Probable cold shock protein A offers a binder an awkward mixture: exposed aromatic rings that favor greasy or aromatic partners, bordered by lysines that favor negative charge. How can a nanobody, a single antibody domain, serve both at once? Every structure and every outcome below is computed; none has been measured.

Target: MAQGTVKWFNAEKGFGFIAPEDGSADVFVHYSEIQGNGFRTLEENQRVEFEVGEGAKGPQAQQVHAL
Starting nanobody: QVQLVESGGGLVQAGGSLRLSCGASGTITYIFSDGWYRQASGKQRELVASIGYDGIIDYADSVKGRFTISRDNAKNTVYLQMNSLKPEDTAVYYCKAEIIVRRDLYDYWGQGTQVTVSS

Backbone model:
């Protein structure tokens, strides 16, 4: 699993980008990958743990957990 | 200032093949979905094929098994391989993309390319 910080998240549309802590390229995140109970949303600057999956449009975050 | 540019249309005999391309250029953060629509004369515009962010592909029933959508992420280009073409496939084919720009999602359309299938 990788760690990073939410760069931004559009709560109305349910997507955003994570900046990995290792400095690699920003990773797309869709709300359906956000784990946990309650609302599937993220806050700007929130720390997260995630897996990087290969998606049809490039790398995507999977199994996203708030830290 | 995103621009979608189609190419590959033309005239072909029934049973033939064509490959359409649509390149996206400009300030693009992420292409959320893209694909192809068509509009025959006197008809409503209809979905032909699309690819979502999650890799799910959707085809119109009328083209399943004959058309294949694919994309090259490095080139921001989506393709439509059209095989076993029929006169009923004659239409203007439009590229459409849902593109993330400045943290929001917008629809973009190409100008269209004519495909004509003669019997």
């Amino acid at each position: 699993m990788a760690q990073g910080t939410v760069k931004w998240f559009n709560a109305e549309k349910g997507f955003g980008f994570i900046a990995p802590e290792d400095g690699s390229a920003d990773v797309f995140v869709h709300y359906s990958e956000i784990q946990g109970n309650g609302f599937r949303t993220l806050e700007e600057n929130q720390r997260v743990e995630f897996e990087v999956g290969e998606g049809a449009k490039g790398p995507q975050a999977q199994q996203v957990h708030a830290l | 200032q995103v621009q979608l540019v189609e190419s590959g249309g033309g005239l072909v005999q029934a049973g033939g093949s064509l490959r359409l391309s649509c390149g996206a250029s400009g300030t693009i953060t992420y292409i959320f979905s893209d694909g192809w629509y068509r509009q025959a004369s006197g008809k409503q515009r209809e979905l032909v094929a699309s690819i979502g962010y999650d890799g799910i592909i959707d085809y119109a029933d009328s083209v399943k098994g004959r058309f294949t959508i694919s994309r090259d992420n490095a080139k921001n280009t989506v393709y439509l391989q059209m095989n076993s073409l029929k006169p009923e496939d004659t239409a203007v084919y439009y590229c459409k993309a849902e593109i993330i720009v400045r943290r929001d999602l917008y629809d973009y359309w190409g100008q269209g390319t004519q495909v004509t299938v003669s019997s």

Numbering runs sequentially along each chain, so it does not follow antibody numbering schemes.

On the target, Trp8, Phe15, Phe17, Phe28 and His30 form the aromatic surface, with Lys13 and Lys57 nearby and the acidic Glu44 at another edge. In the starting model, the binder's first loop (CDR1) sets Tyr30 and Phe32 against the rings and pairs Asp34 with Lys57. Its second loop (CDR2) contributes Ile51 and Tyr53. Its third (CDR3) places Ile100 among Trp8, Phe15 and Phe28, while Arg103 pairs with Glu44 and Asp104 with Lys13. This nanobody is the first baseline. Each design changes the current baseline, which is replaced only when a design is superior.

### Design 1: D104P

**Problem.** Asp104, in CDR3, forms a salt bridge with the target's Lys13. The substitution D104P puts a rigid, uncharged proline there. What happens to the score?

**Solution.** The design is far inferior by the score, and the baseline stays. The old salt bridge has no replacement that can be read, because the model does not place Pro104 reliably. A likely reason is that proline has no charge to offer Lys13.

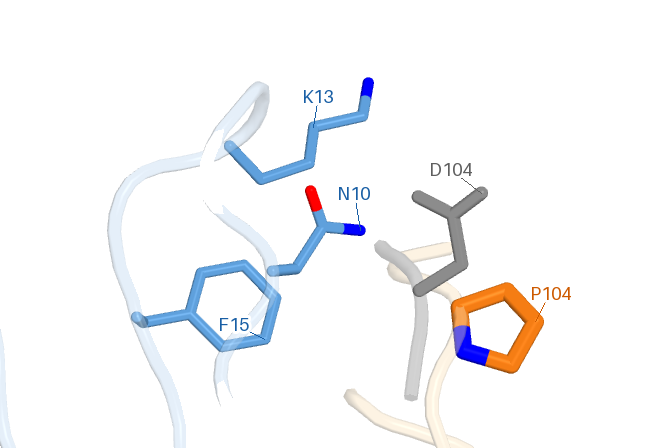
Close-up of D104P, with the old side chain gray, the new one orange, and the target's Asn10, Lys13 and Phe15 blue. These views use one predicted model apiece and draw its polar contacts as dashes; a bond that most other predictions lack is treated as absent in the text.

### Design 2: I51F

**Problem.** Ile51, in CDR2, makes a hydrogen bond to the target's Lys57 through its backbone. The substitution I51F enlarges the side chain and makes it aromatic. Does the extra surface count?

**Solution.** By the score the two are about equal, so the baseline is kept. Phe51 retains the backbone hydrogen bond and now lies against Ala56 and Lys57. Perhaps the added contact is worth little because the bond that was already there does not depend on the side chain.

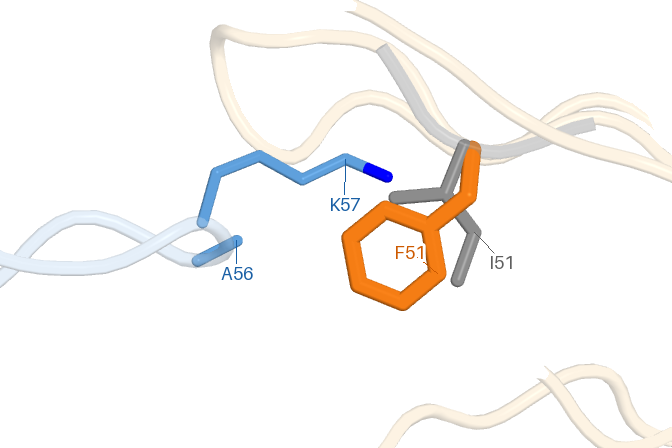
Close-up of I51F, with the target's Ala56 and Lys57 drawn.

### Design 3: S33A and L105P

**Problem.** Two substitutions arrive together. S33A removes a hydroxyl in CDR1, where Ser33 makes only slight contact with the target's Lys57. L105P replaces a CDR3 leucine that rests on Phe15. How does the pair compare with the baseline?

**Solution.** The pair is inferior by the score and is not carried forward. Ala33 touches Lys57 as lightly as serine did, and Pro105 reaches both Lys13 and Phe15. Next door, however, Asp104 gives up its salt bridge with Lys13 for a hydrogen bond to Asn10. That lost charge pairing may explain the result, though the two substitutions cannot be judged separately.

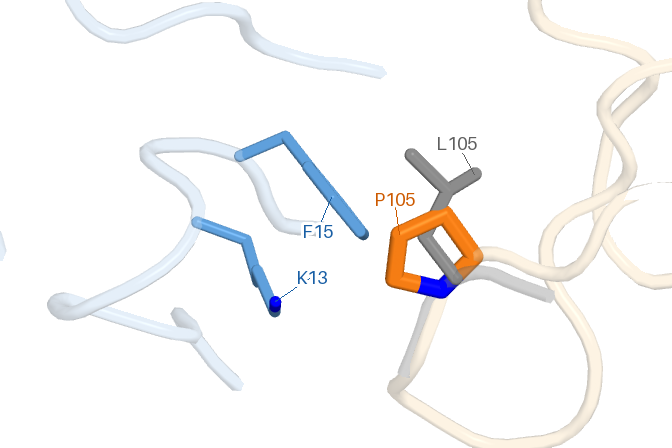
Close-up of L105P, with the target's Lys13 and Phe15 drawn.

### Design 4: D34H and R103Y

**Problem.** Both substitutions fall on charged residues. In CDR1, Asp34 forms a salt bridge with the target's Lys57; D34H makes it histidine. In CDR3, Arg103 lies on Trp8, pairs with Glu44 and hydrogen-bonds to Asn10 through its backbone; R103Y makes it tyrosine. Can aromatic rings stand in for the charges?

**Solution.** Far inferior by the score, this design leaves the baseline unchanged. Neither new side chain has a dependable position in the model, so its contacts cannot be compared with the old ones. Losing the acid facing Lys57 and the base facing Glu44 is a plausible cause, but the shares of blame remain unknown.

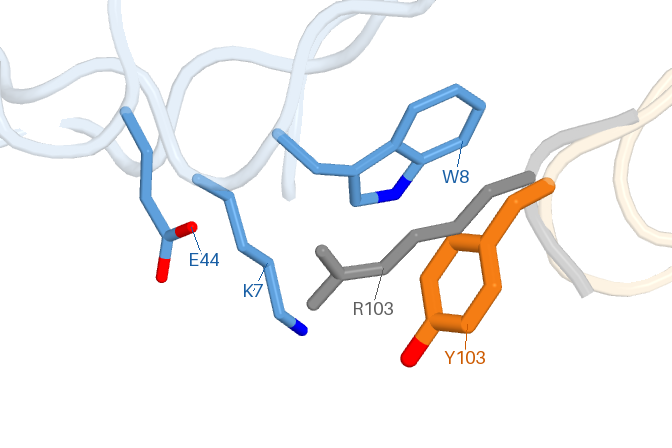
Close-up of R103Y, with the target's Lys7, Trp8 and Glu44 drawn.

### Design 5: Y53Q

**Problem.** Tyr53, in CDR2, lies against the target's Phe28 and His30, hydrogen-bonds to His30, and uses its backbone to bond to Gln60. The substitution Y53Q exchanges the ring for a smaller, polar amide. Does the site miss the ring?

**Solution.** This design is superior by the score and becomes the new baseline. Gln53 still covers Phe28 and His30 and keeps a hydrogen bond to His30, although the backbone bond to Gln60 disappears. Elsewhere, Phe32 now also meets Phe15, and Asn73, a framework residue, meets Gly58. Those added contacts may contribute, but the contacts at position 53 alone do not explain the gain.

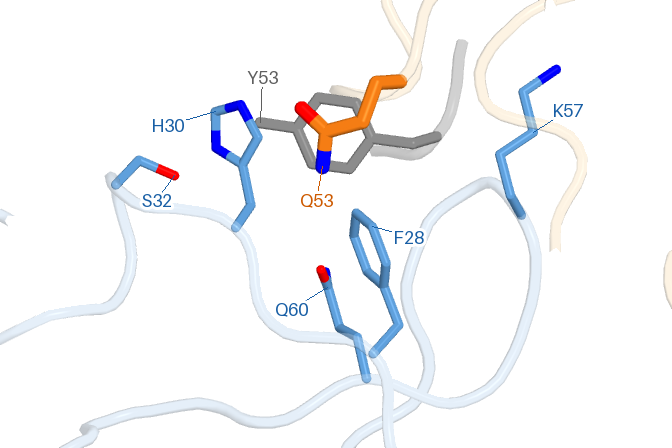
Close-up of Y53Q, with the target's Phe28, His30, Ser32, Lys57 and Gln60 drawn.

### Design 6: G52E and D104W

**Problem.** With Gln53 in place, two more substitutions are tried together. G52E adds an acid in CDR2, where Gly52 just grazes the target's Ala56 and Lys57. D104W replaces the acid facing Lys13 with a large aromatic. Does moving negative charge from one loop to another pay?

**Solution.** The score makes it far inferior, and the Gln53 baseline stands. Glu52 gains nothing beyond the same slight touch. Trp104 spreads over Asn10, Glu12 and Lys13, but the salt bridge is gone. More contact apparently does not make up for the missing charge at 104, though Glu52 may also do harm.

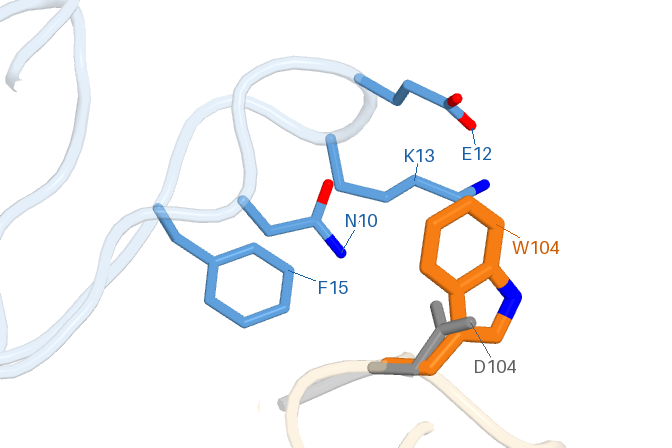
Close-up of D104W, with the target's Asn10, Glu12, Lys13 and Phe15 drawn.

### Design 7: S33L

**Problem.** Ser33 is a small CDR1 residue at the margin of the target's Lys57. The substitution S33L gives it a bulky, greasy side chain. Is there room for one?

**Solution.** By the score the answer is far inferior, so serine remains in the baseline. The model gives Leu33 no trustworthy position, and no new contact can be claimed. Leucine's greater size is a reasonable suspect, since serine was doing so little here that lost contacts hardly account for the drop.

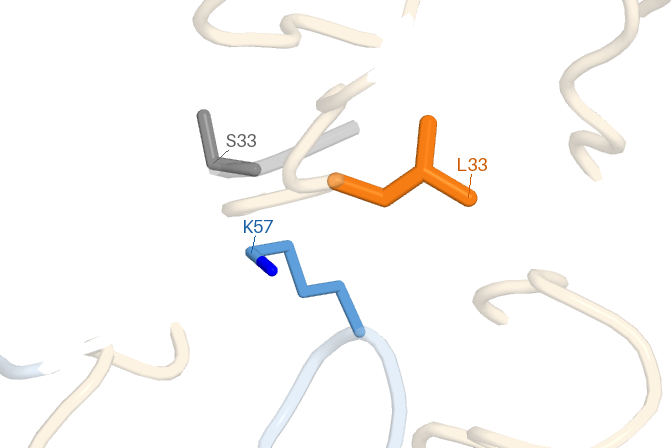
Close-up of S33L, with the target's Lys57 drawn.

### Design 8: D34Q

**Problem.** Asp34 in CDR1 pairs with the target's Lys57. The substitution D34Q keeps a polar side chain but removes its negative charge. Is polarity enough?

**Solution.** It is not: the design is far inferior by the score, and the baseline keeps Asp34. Gln34 holds no stable contact with the target. Arg71, in the framework, gains a hydrogen bond to the backbone of Ala56, but Ile51 no longer rests on Lys57, nor Asn73 on Gly58. As the only substitution made, this points to the charge of Asp34 as what matters.

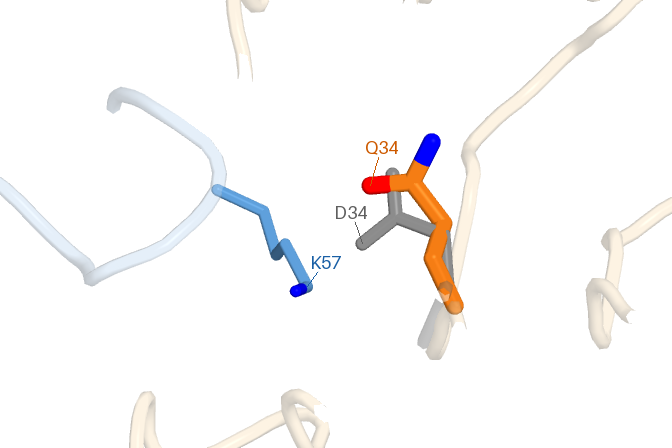
Close-up of D34Q, with the target's Lys57 drawn.

### Design 9: F32S

**Problem.** Phe32, in CDR1, touches three aromatic residues of the target: Phe15, Phe28 and His30. The substitution F32S leaves a small hydroxyl side chain in its place. How much does the ring matter?

**Solution.** Without it the design is far inferior by the score; Phe32 stays in the baseline. Ser32 has no well-defined placement in the model. Serine is too small and polar to cover three rings as phenylalanine does, which probably accounts for the loss.

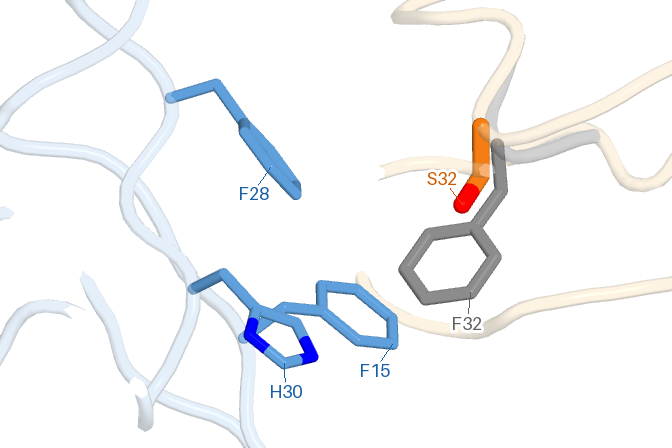
Close-up of F32S, with the target's Phe15, Phe28 and His30 drawn.

### Design 10: G55I and I100N

**Problem.** One substitution adds a greasy side chain and the other removes one. G55I acts in CDR2, where Gly55 lightly meets the target's Ala56. I100N acts in CDR3, where Ile100 sits among Trp8, Phe15 and Phe28. Do the two balance?

**Solution.** They do not; the combination is far inferior by the score and the baseline is unchanged. Ile55 now lies on Ala56, while Asn100 keeps Trp8 and Phe15 but loses Phe28. Contacts from Ile51 to Lys57 and from Asn73 to Gly58 vanish as well. A polar amide among aromatic rings is a likely weakness, but Ile55 could share the blame.

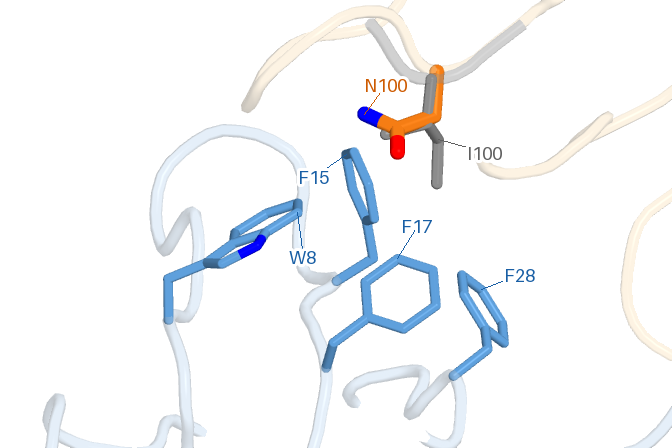
Close-up of I100N, with the target's Trp8, Phe15, Phe17 and Phe28 drawn.

### Design 11: S33K and D104Y

**Problem.** S33K places a positive charge in CDR1 near the target's Lys57. D104Y exchanges the CDR3 acid that pairs with Lys13 for a tyrosine. What do the two do together?

**Solution.** Together they are far inferior by the score, and neither is kept. The model is unsure where Lys33 and Tyr104 go, so only the old contacts are clear. On charge alone, one substitution sets like against like and the other removes an attraction; either or both could be responsible.

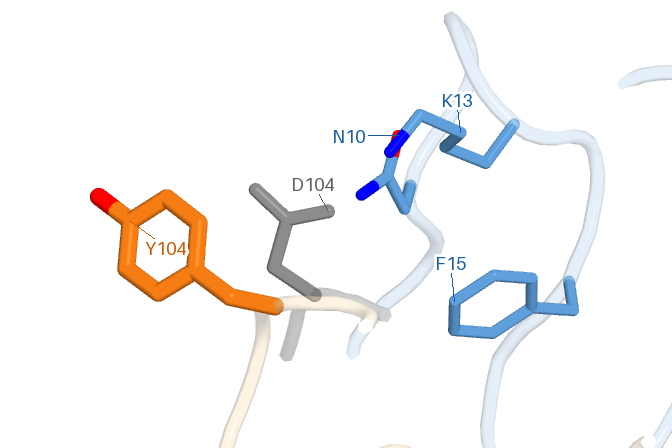
Close-up of D104Y, with the variant laid onto the earlier design's pose and the target's Asn10, Lys13 and Phe15 drawn.

### Design 12: Y30F

**Problem.** Tyr30, in CDR1, lies against the target's Phe17, Phe28 and Lys57. The substitution Y30F removes only the hydroxyl. Is it needed?

**Solution.** Baseline and design are about level by the score, so tyrosine stays. Phe30 still covers Phe28 and Lys57 but no longer meets Phe17. The aromatic ring, common to both residues, probably does most of the work here.

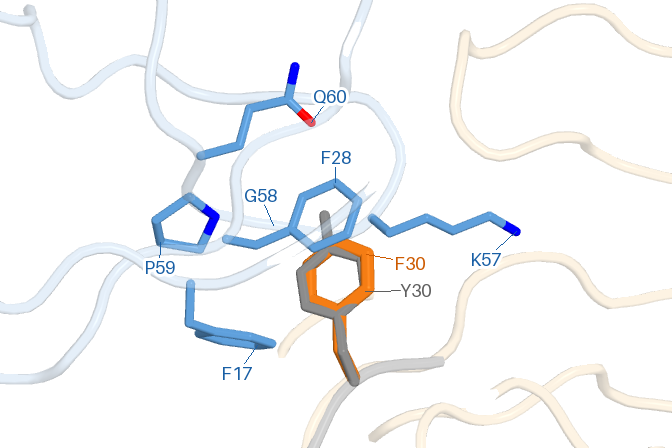
Close-up of Y30F, with the target's Phe17, Phe28, Lys57, Gly58, Pro59 and Gln60 drawn.

### Design 13: I31E and L105T

**Problem.** I31E puts an acid in CDR1, where Ile31 only skims the target's Lys57. L105T shortens the CDR3 leucine that rests on Phe15 and gives it a hydroxyl. Do new polar groups help beside the lysines?

**Solution.** The pair is inferior by the score, leaving the baseline as it was. Thr105 keeps Phe15 and gains hydrogen bonds to Lys13 from both backbone and side chain, yet Glu31 does no more than skim Lys57. Ile51 and Arg71 both lose their packing against Lys57. Those losses may outweigh the new bonds, but which substitution causes them is unclear.

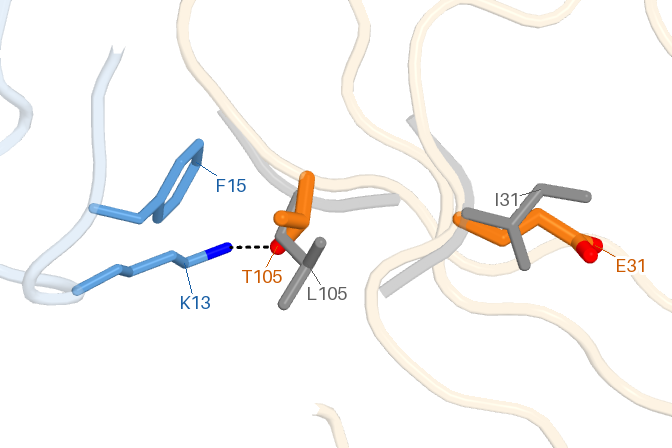
Close-up of L105T and I31E, with the target's Lys13 and Phe15 drawn.

### Design 14: G52W

**Problem.** Gly52 in CDR2 has no side chain and just grazes the target's Ala56 and Lys57. The substitution G52W installs the largest side chain available. Does it find a surface to cover?

**Solution.** Apparently not: the design is inferior by the score, and glycine stays in the baseline. Trp52 makes no more than glycine's slight contact, while Phe32 loses its touch with Phe15. The bulk seems to bring no return.

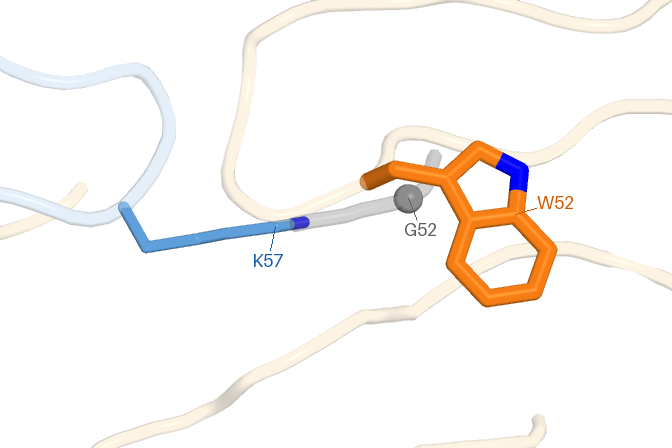
Close-up of G52W, with the target's Lys57 drawn.

### Design 15: R103F

**Problem.** Arg103 in CDR3 lies on the target's Trp8, pairs with Glu44, and bonds to Asn10 through its backbone. The substitution R103F retains bulk but not charge. Which matters more?

**Solution.** Far inferior by the score, the design does not displace the baseline. Phe103 still lies on Trp8 and keeps the backbone bond to Asn10; only the salt bridge with Glu44 is missing. Because nothing else changes, the lost charge is the natural explanation.

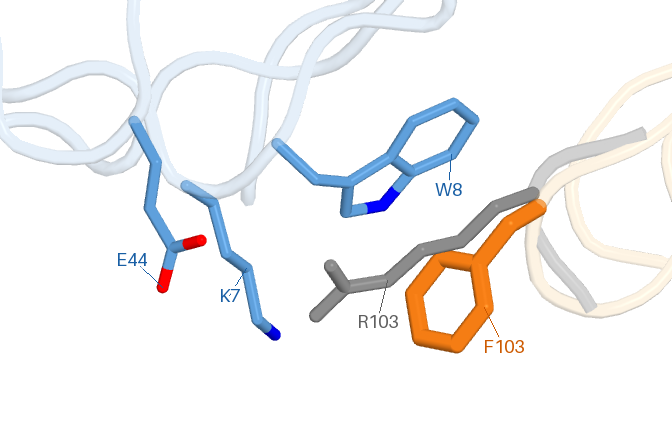
Close-up of R103F, with the target's Lys7, Trp8 and Glu44 drawn.

### Design 16: D34W and R103G

**Problem.** D34W puts a large ring where Asp34 pairs with the target's Lys57. R103G strips away the side chain that covers Trp8 and pairs with Glu44. Can the interface do without both charges?

**Solution.** The score says no, placing the design far inferior, and the baseline holds. Trp34 and Gly103 both lack a firm position in the model. Two salt bridges are at stake, and losing them is the simplest explanation, though this design cannot weigh one against the other.

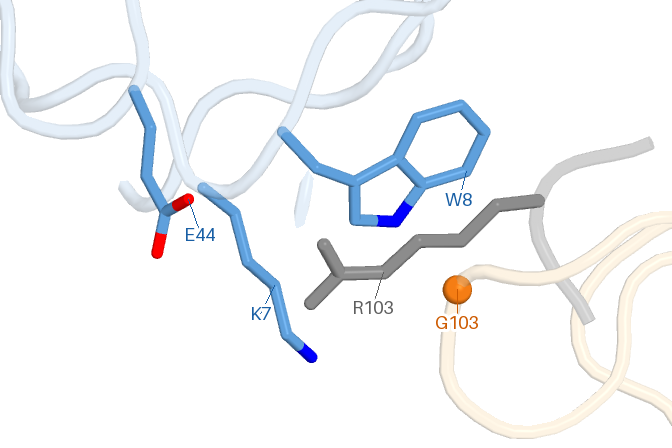
Close-up of R103G, with the target's Lys7, Trp8 and Glu44 drawn.

### Design 17: F32Y and G52P

**Problem.** F32Y adds a hydroxyl to the CDR1 ring that touches the target's Phe15, Phe28 and His30. G52P puts a rigid residue in CDR2 where glycine grazes Ala56 and Lys57. What does the pair do?

**Solution.** The pair is superior by the score and becomes the new baseline. Tyr32 keeps all three aromatic contacts and adds a hydrogen bond to His30. Pro52 touches the target no more than glycine did, but neighboring Gln53 gains a hydrogen bond to Gln60. The new polar bonds may help; how the credit divides is unknown.

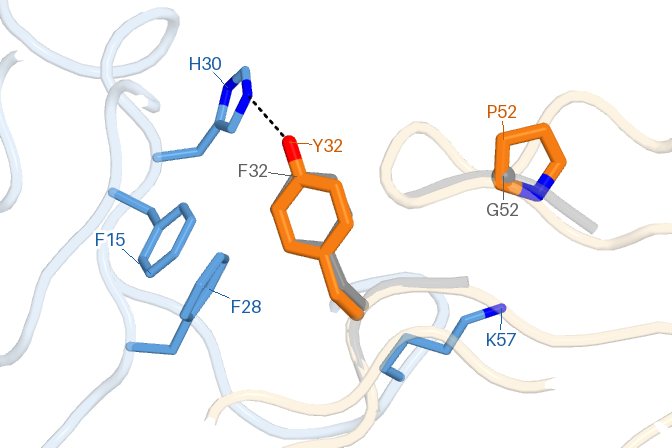
Close-up of F32Y and G52P, with the target's Phe15, Phe28, His30 and Lys57 drawn.

### The final design

The overall best is this last baseline, carrying Y53Q, F32Y and G52P. It is far superior to the starting nanobody by the score, and its predicted interface is moderately confident.

Final nanobody: QVQLVESGGGLVQAGGSLRLSCGASGTITYIYSDGWYRQASGKQRELVASIPQDGIIDYADSVKGRFTISRDNAKNTVYLQMNSLKPEDTAVYYCKAEIIVRRDLYDYWGQGTQVTVSS

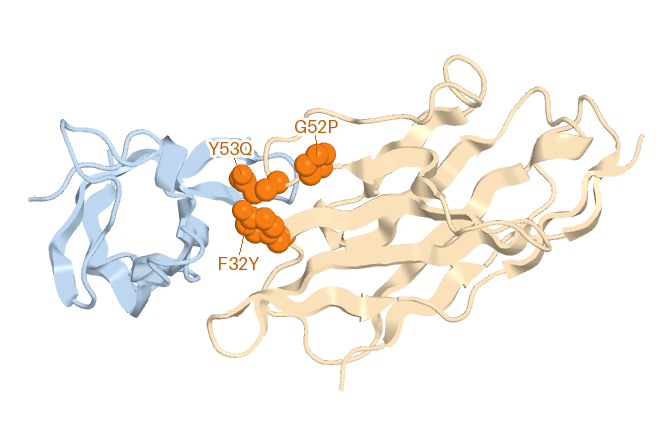
The whole final complex, with the target pale blue, the binder pale orange, and the side chains that differ from the start as orange spheres.

### What this target wants from a binder

The predictions favor opposite charges at three places. Position 34 wants an acid for Lys57, and position 103 a base for Glu44; at each, a single substitution that removes the charge is far inferior. Position 104 wants an acid for Lys13, since proline alone is far inferior and both larger aromatics fail in combination.

Between these charges, the aromatic surface wants rings and greasy side chains. Position 32 needs an aromatic: serine fails badly, while tyrosine appears in the best design, though alongside Pro52. Position 30 accepts tyrosine or phenylalanine about equally. Isoleucine at 100 and leucine at 105 look worth keeping, but their replacements were tested only in company.

Position 53 favors glutamine over tyrosine, so not every place beside a ring needs another ring. Position 51 tolerates isoleucine or phenylalanine.

Avoid leucine at 33, where serine is the safer choice, and tryptophan at 52. Proline at 52 is promising but untested alone. Above all, the predictions warn against trading a salt bridge for extra contact.